Substitutions in a nanobody modelled against Streptomyces Immunity protein 10

The nanobody covers the C-terminal end of Immunity protein 10 from Streptomyces, where a helix leads into a proline-containing turn and a short final strand.

The target sequence, possibly one domain of the protein: MSNAVNRPEWLVRVVAVQENVPDSCFIVGIAEDEYGEGRYLTLQSGLEEPGEQERRLGLDSYCVVNETGGVHYGGIESVALSADQISFRFTSEAVGALSLPDQEMTLDIAPGSDVQNLRDGLRRVLTYGNPDKFPAELHI

The starting nanobody: QVQLVESGGGLVQAGGSLRLSCAASGFTFSTSLLAWYRQAPGKEREWVAAIIGEDDIIKYADSVKGRFTISRDNAKNTVYLQMNSLKPEDTAVYYCYVKTKDHYWGQGTQVTVSA

Predicted starting complex, target first:
Amino acid sequence: MSNAVNRPEWLVRVVAVQENVPDSCFIVGIAEDEYGEGRYLTLQSGLEEPGEQERRLGLDSYCVVNETGGVHYGGIESVALSADQISFRFTSEAVGALSLPDQEMTLDIAPGSDVQNLRDGLRRVLTYGNPDKFPAELHI
Amino acid sequence: QVQLVESGGGLVQAGGSLRLSCAASGFTFSTSLLAWYRQAPGKEREWVAAIIGEDDIIKYADSVKGRFTISRDNAKNTVYLQMNSLKPEDTAVYYCYVKTKDHYWGQGTQVTVSA
């Protein structure tokens, strides 16, 4: 039986921050491969504040999507961003939904990445909707 | 132990103003998520305004934008809600809210806006 767990280890080579007006969403994505063949994490929100129906259904926050096909609304407890690294801490529910190996994830960011655009995008997407689902700690 | 003490509620005519305060203790105030929620009779509790992180990211519910202002004074460990141009629809119990590792609520302060 293995006594060690390999942590996810991938380099952020792609940063994407965009509004998708046809789909009415705002997207912040980080990925290891520009052709979508690797690991990624995408944070999504609406373009307008959640309505009463979204609130009643628990869809009143950002959602997190990754390469495993997992989707989870909320679930990020903290985010820290520097010029060359991003760190997340997820709830145990989000770990389950996204098939993560650990509640903590730390990724290096490739030199030359648009970190300021990533910072601005994260500030917007992570504070969408119900404050009860925002990260308790934002160090961005 | 976390303590949240709201004040500043009362009865006011439509078009008037009130300033709510929430004095806080027992946690690291300057890095916490701070918010105001309200609950009108027969309705679900709803968020009103939030201020997040050291950079003071500020969010408002659409129903109060342009009329309400959230702010904080880290030296006094106090979060404020300045409520201007009050409407009868703003009548509710207003709750101070803090999110750290856990969720904490104040006891609430009544705001009543008469037509």
């Amino acid at each position: 039986m293995s006594n060690a767990v390999n942590r996810p280890e991938w380099l952020v080579r792609v940063v994407a921050v965009q509004e998708n007006v046809p789909d009415s969403c705002f997207i912040v994505g980080i990925a290891e491969d520009e052709y979508g063949e690797g690991r990624y994490l995408t944070l999504q929100s609406g373009l307008e504040e959640p309505g009463e129906q979204e609130r009643r259904l628990g869809l009143d926050s950002y959602c997190v999507v990754n390469e495993t096909g997992g989707v989870h609304y909320g679930g990020i407890e903290s985010v820290a961003l520097s010029a060359d690294q991003i760190s997340f801490r997820f709830t145990s529910e989000a770990v389950g939904a996204l098939s993560l190996p650990d509640q903590e994830m730390t990724l290096d960011i490739a030199p030359g990445s648009d970190v300021q655009n990533l910072r601005d995008g994260l500030r917007r997407v992570l504070t969408y909707g119900n404050p009860d689902k925002f990260p308790a700690e934002l160090h961005i | 132990q976390v303590q949240l003490v709201e004040s500043g509620g009362g009865l006011v005519q439509a078009g008037g103003s009130l300033r709510l305060s929430c004095a806080a203790s027992g946690f690291t105030f300057s890095t916490s998520l701070l918010a105001w929620y309200r609950q009108a009779p027969g309705k679900e509790r709803e968020w009103v305004a939030a201020i997040i992180g050291e950079d003071d990211i500020i969010k408002y519910a659409d129903s109060v934008k342009g009329r309400f202002t959230i702010s904080r004074d880290n030296a006094k460990n106090t979060v404020y809600l300045q409520m201007n141009s009050l409407k009868p629809e703003d009548t509710a119990v207003y709750y101070c809210y803090v999110k750290t590792k856990d969720h904490y609520w104040g006891q609430g302060t009544q705001v009543t806006v008469s037509a």

Nanobody positions are numbered sequentially along the chain, not by an antibody scheme. On the target, the helix presents Arg123 and Thr127, the turn runs from Asn130 to Ala136, and the strand carries Glu137, Leu138 and His139. All the structures and effects on binding described here are computed, not measured. Each mutant is built from the parent sequence, meaning the best design so far, and compared with it. Substitutions are always in the nanobody.

1. The first mutant combines L33I in CDR1 with I57V in CDR2. Leu33 rests on the target's Pro131 and Phe134, and Ile57 on its Arg123 and Thr127. Predicted affinity decreases sharply, and the complex has no reliable arrangement. Both substitutions keep the hydrophobic character, so shape probably matters, though their effects cannot be separated here.

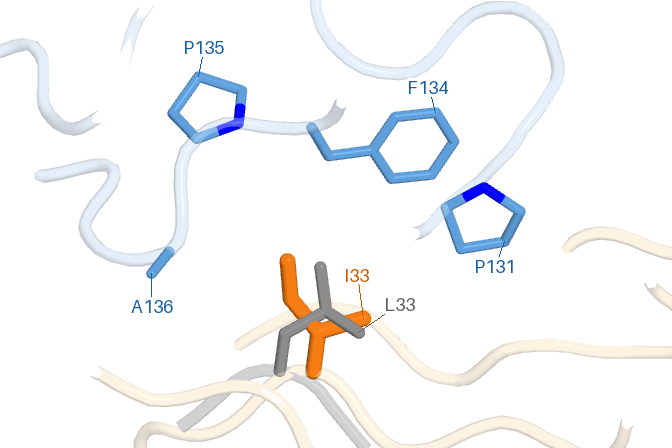
L33I beside the target's Pro131, Phe134, Pro135 and Ala136, with the old side chain gray, the new one orange and target residues blue. In every panel, a dashed line is a polar contact in that particular model; the description keeps to bonds found in a majority of the models.

2. Y97L and H103T replace two CDR3 residues that each hydrogen-bond to the target's Asp132. The mutant ranks lower. Neither new side chain keeps a consistent hold on the target, and framework Tyr37 trades its bonds to the target's Asn130 and Asp132 backbone for one to the Asp132 side chain. The shorter residues may leave that part of the turn poorly supported.

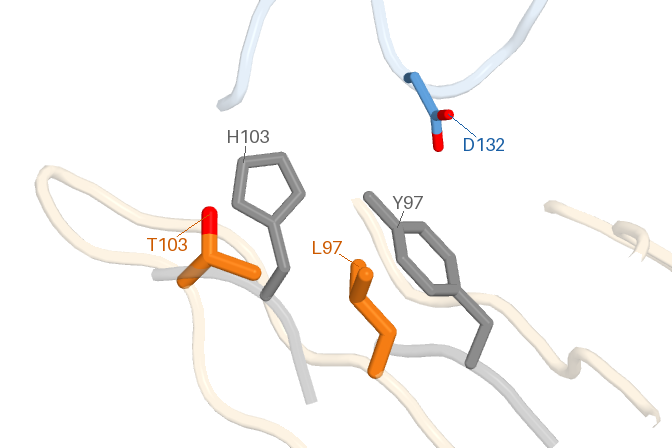
Y97L and H103T shown with the target's Asp132.

3. I57V is paired with H103W, altering both the isoleucine against the target's helix and the histidine bonded to its Asp132. The modelled interaction gets much weaker. With no dependable placement of the nanobody, the cause could be lost packing at position 57, the bulk of the indole, or both.

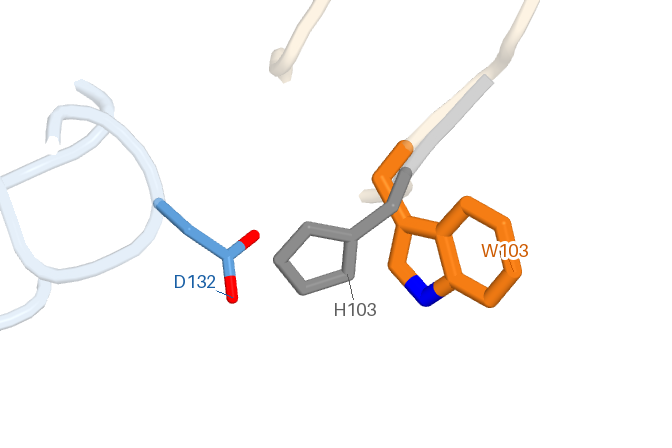
H103W near the target's Asp132, with the mutant laid onto the earlier design's pose.

4. I57Y and K59M both face the target's helix. Ile57 contacts Arg123 and Thr127 there, while Lys59 lies along Thr127 and hydrogen-bonds to its backbone. Predicted binding is greatly reduced, and the docking becomes uncertain. Methionine cannot donate the lysine's hydrogen bond and tyrosine needs more room than isoleucine, so either could be responsible.

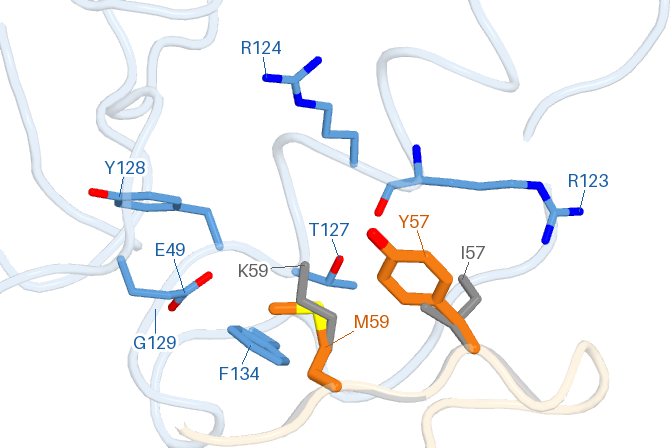
I57Y and K59M laid onto the earlier design's pose, near target residues including Arg123, Arg124, Thr127 and Tyr128.

5. I52F enlarges a CDR2 side chain that sits against the target's Phe134 and Leu138. This mutant is predicted to bind more weakly. The ring keeps both partners and also reaches the target's Thr127, but the nanobody's Lys99 comes away from Ala136 in the turn. Isoleucine may already fill this hydrophobic site, leaving extra volume to disturb the fit nearby.

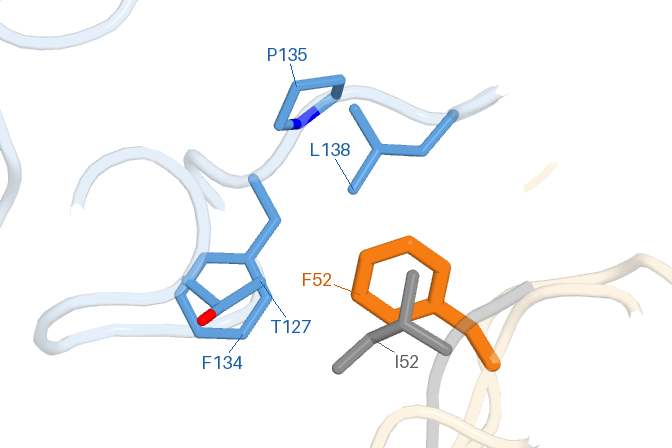
I52F among the target's Thr127, Phe134, Pro135 and Leu138.

6. H103E puts an acid in place of the histidine that hydrogen-bonds to the target's Asp132. Predicted binding is essentially unchanged, and the parent sequence is kept. The glutamate only grazes Asp132, and the nanobody's Tyr97 also loses its bond there, while its Glu54 gains one to the target's His139. Either the two lost bonds contribute little or the new one compensates.

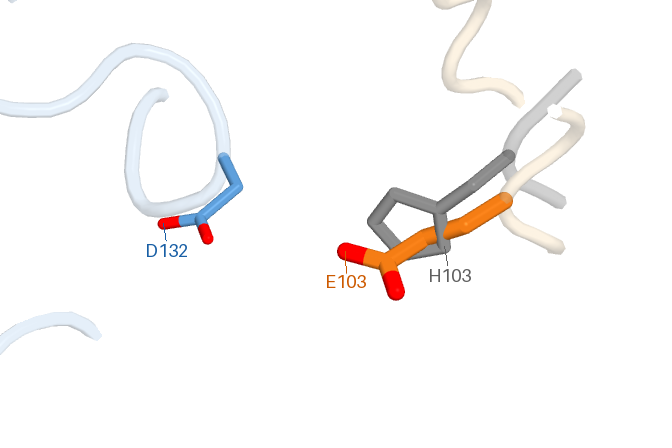
H103E next to the target's Asp132.

7. I57V on its own removes one carbon from the side chain touching the target's Arg123 and Thr127. Predicted affinity decreases. Valine reaches only Thr127, and farther away the nanobody's Leu33 leaves Pro131 while its Tyr37 loses both bonds to the turn. Isoleucine's extra reach seems to help seat the whole nanobody, and its loss plausibly contributes to the results for mutants 1 and 3.

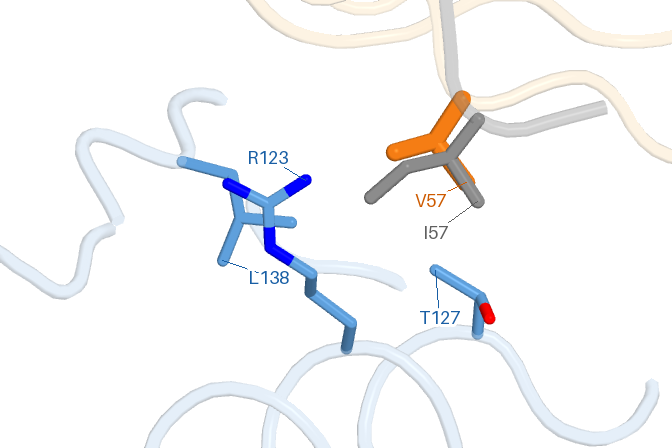
I57V with the target's Arg123, Thr127 and Leu138.

8. L33F and A50L add bulk around the target's Pro131, which both Leu33 and CDR2's Ala50 touch; Leu33 also meets Phe134. The pair ranks lower and gives no trustworthy binding geometry. Two larger side chains converging on one rigid proline may crowd it, but that is an inference from the parent's structure.

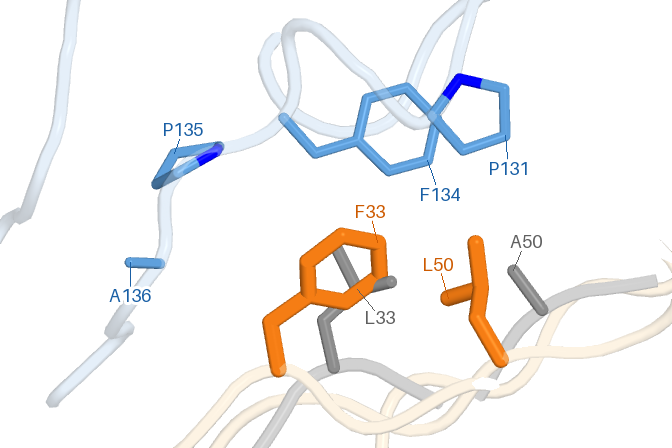
L33F and A50L by the target's Pro131, Phe134, Pro135 and Ala136.

9. D55W replaces the CDR2 aspartate that forms a salt bridge with the target's Arg123, and Y97K replaces a hydrogen-bond donor to its Asp132. The modelled interaction gets weaker. Trp55 lies against Arg123 and Lys97 makes a salt bridge to Asp132, yet the nanobody's Leu33 and Tyr37 lose the same contacts as in mutant 7. The new pairings apparently do not make up for a disturbed fit at the turn.

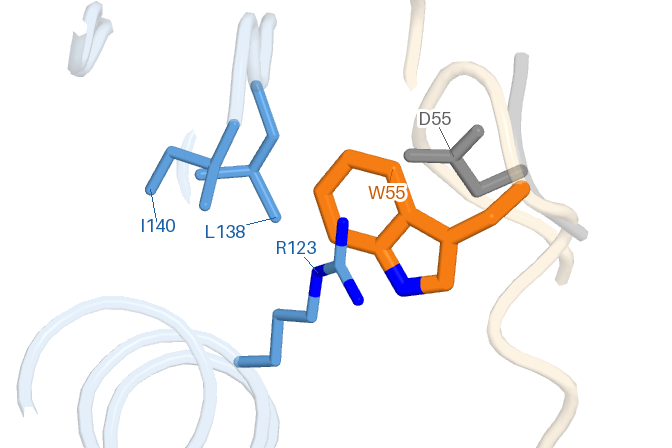
D55W with the target's Arg123, Leu138 and Ile140.

10. K99H and T100L change neighbours in CDR3. Lys99 hydrogen-bonds to the target backbone at Asp132 and Phe134 and touches Ala136, which Thr100 merely brushes. Predicted affinity decreases steeply, and no convincing complex emerges. A long, flexible lysine suits exposed backbone carbonyls that histidine may not reach, although a contribution from Leu100 cannot be excluded.

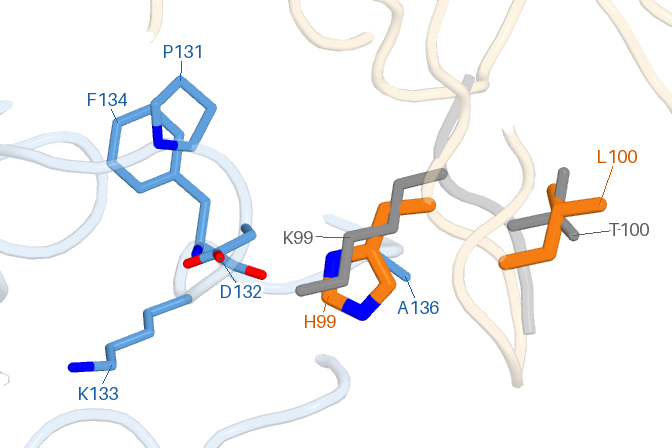
K99H and T100L facing the target's Pro131, Asp132, Lys133, Phe134 and Ala136.

11. I52F returns with Y97H, changing the isoleucine against the target's Phe134 and Leu138 and the tyrosine bonded to its Asp132. The mutant ranks far lower, with the nanobody's position unresolved. The drop exceeds that for I52F alone, suggesting that the shorter histidine adds a penalty, at least in this combination.

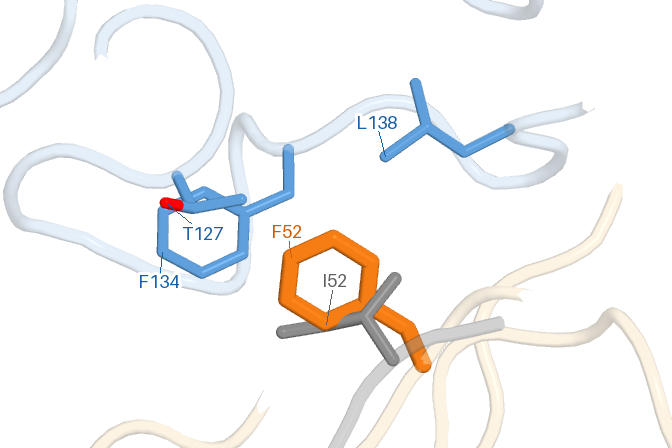
I52F beside the target's Thr127, Phe134 and Leu138.

12. L33V shortens the leucine resting on the target's Pro131 and Phe134. The ranking hardly moves, so Leu33 stays. Valine makes only glancing contact with those residues and with the target's Pro135 and Ala136. The contacts do not explain why this costs so little, but a smaller, branched side chain is evidently tolerated here.

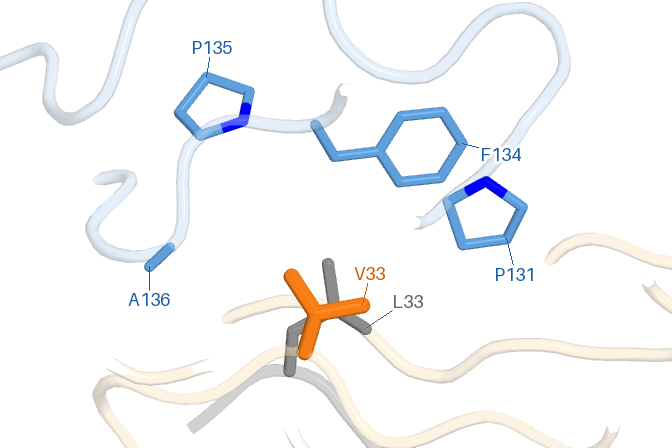
L33V opposite the target's Pro131, Phe134, Pro135 and Ala136.

13. T31I changes a CDR1 threonine that only skims the target's Ala136. Predicted binding is improved, and this mutant becomes the parent sequence. Ile31 lies against Glu137 and His139 on the target's strand, and the nanobody's Leu33 picks up Ala136. The larger nonpolar side chain probably covers the strand better, enough to outweigh the loss of the hydrogen bonds from the nanobody's Tyr97 and His103 to Asp132.

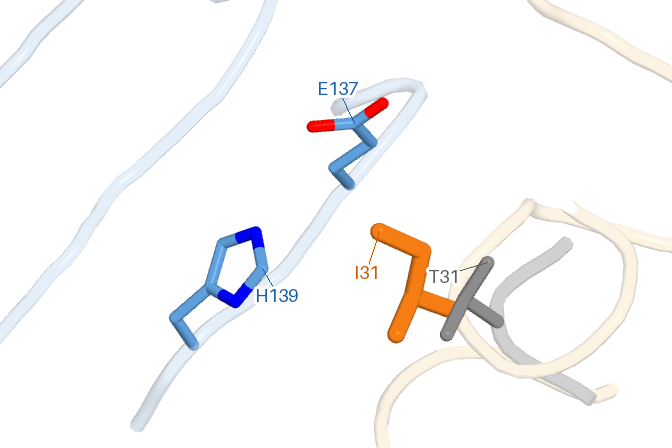
T31I with the target's Glu137 and His139.

14. L34M alters a CDR1 residue with no lasting target contact, and E54G removes a CDR2 glutamate that now hydrogen-bonds to the target's His139. The modelled interaction gets much stronger, and both substitutions join T31I in the parent sequence. Met34 still makes no consistent contact, and Gly54 sits lightly against the target's strand. On either side of it, the nanobody's Gly53 forms backbone-to-backbone hydrogen bonds with Ala136 and Leu138, and its Asp55 forms one with Leu138. Its Ile52 gains the target's Phe134 and Glu137, although framework Glu44 now approaches the like-charged target Glu52. Glycine may let CDR2 lie closer to the strand, but Met34 could also help from within the fold.

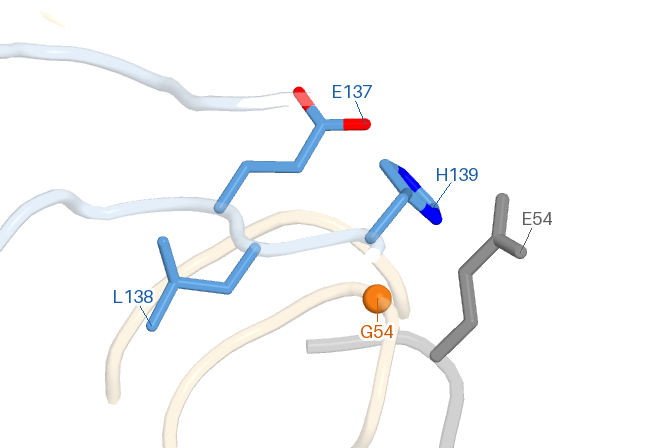
E54G along the target's Glu137, Leu138 and His139, with the old nanobody laid onto the new pose.

15. I31Y and Y97W enlarge the residues that rest on the target's Glu137 and Asp132, respectively. Predicted binding is reduced. Tyr31 contacts the target's Leu138 and His139 and makes a backbone hydrogen bond to Leu138, while Trp97 covers Pro131 and Asp132. However, the nanobody's Tyr37 loses both its bonds to the turn. The larger rings seem to shift the nanobody into a less favorable seating despite the added contacts.

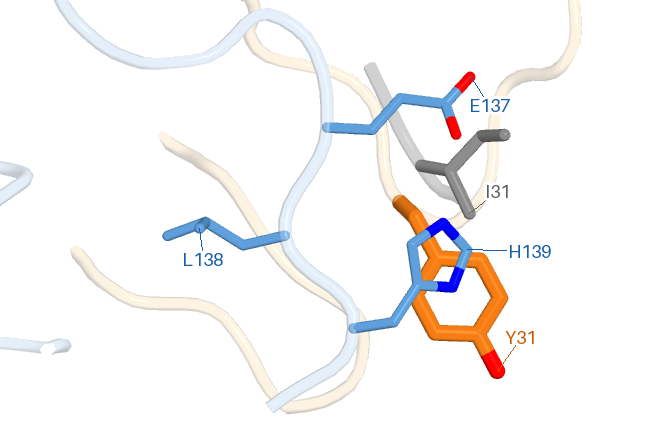
I31Y by the target's Glu137, Leu138 and His139, with the old nanobody laid onto the new pose.

16. G54E restores the glutamate where glycine skims the target's strand, and I57V shortens a side chain that now touches its Arg123, Leu138 and Ile140. This mutant is predicted to bind far more weakly. Glu54 scarcely meets Leu138, Val57 contacts only the helix at Arg123 and Thr127, and the nanobody's Ile52 loses Phe134 and Glu137. This fits CDR2 withdrawing from the strand, but I57V is unfavorable alone, so the glycine's share remains uncertain.

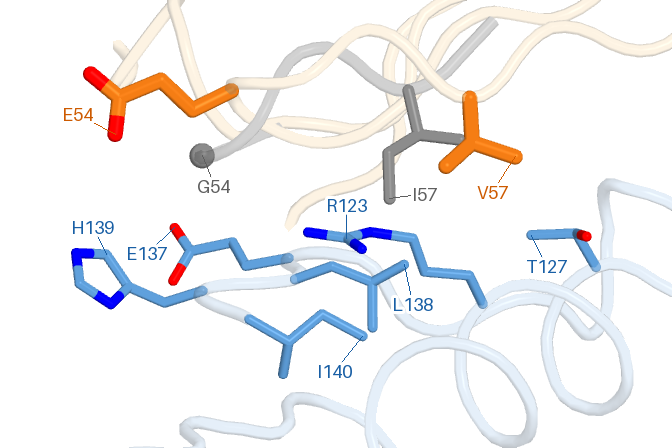
I57V and G54E with the target's Arg123, Thr127, Glu137, Leu138, His139 and Ile140.

17. L33Y replaces a leucine that touches the target's Pro131, Phe134 and Ala136 and makes a backbone hydrogen bond to Ala136. Predicted affinity decreases markedly. Tyrosine keeps only the packing against Ala136, and the nanobody's Tyr37 again loses its bonds to Asn130 and the Asp132 backbone. The ring is probably too large for the site, consistent with the tolerance of valine and the lower rank of the Phe33 mutant.

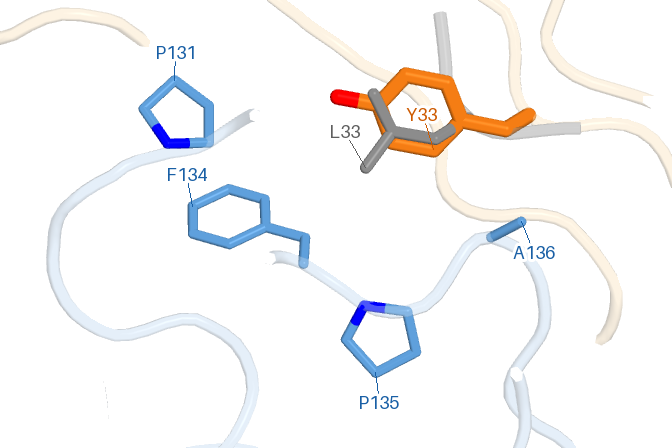
L33Y against the target's Pro131, Phe134, Pro135 and Ala136.

The best design overall is mutant 14, carrying T31I, L34M and E54G. It ranks far above the starting nanobody, and its interface is predicted with confidence.

Its sequence: QVQLVESGGGLVQAGGSLRLSCAASGFTFSISLMAWYRQAPGKEREWVAAIIGGDDIIKYADSVKGRFTISRDNAKNTVYLQMNSLKPEDTAVYYCYVKTKDHYWGQGTQVTVSA

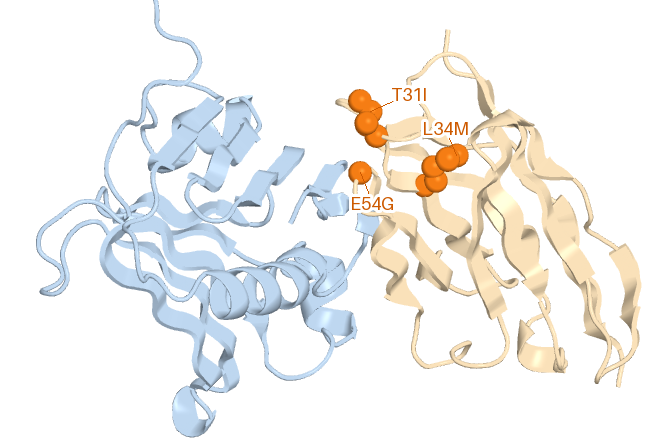
The whole final complex, with the target pale blue, the nanobody pale orange and side chains that differ from the start as orange spheres.

The predictions favor a binder that holds the target's turn while pairing its own backbone with the terminal strand. Along that strand, they favor isoleucine at nanobody position 31, against Glu137, and glycine at 54, which arrives with Met34 and is never tested alone. The target's Pro131, Phe134 and Leu138 suit compact nonpolar partners: leucine or valine at 33, alanine at 50 and isoleucine at 52. Position 57 prefers isoleucine to valine, spanning the target's Arg123, Leu138 and Ile140.

At the turn, the favored designs keep the nanobody's Tyr37 bonded to Asn130 and the Asp132 backbone, and its Lys99 bonded to the backbone of Asp132 and Phe134. Hydrogen bonds from positions 97 and 103 appear dispensable, though every mutant that replaces Tyr97 ranks lower, always alongside another change. The things to avoid are aromatic bulk at 33 or 52, shortening Ile57, and gaining contacts at the price of the fit around the turn.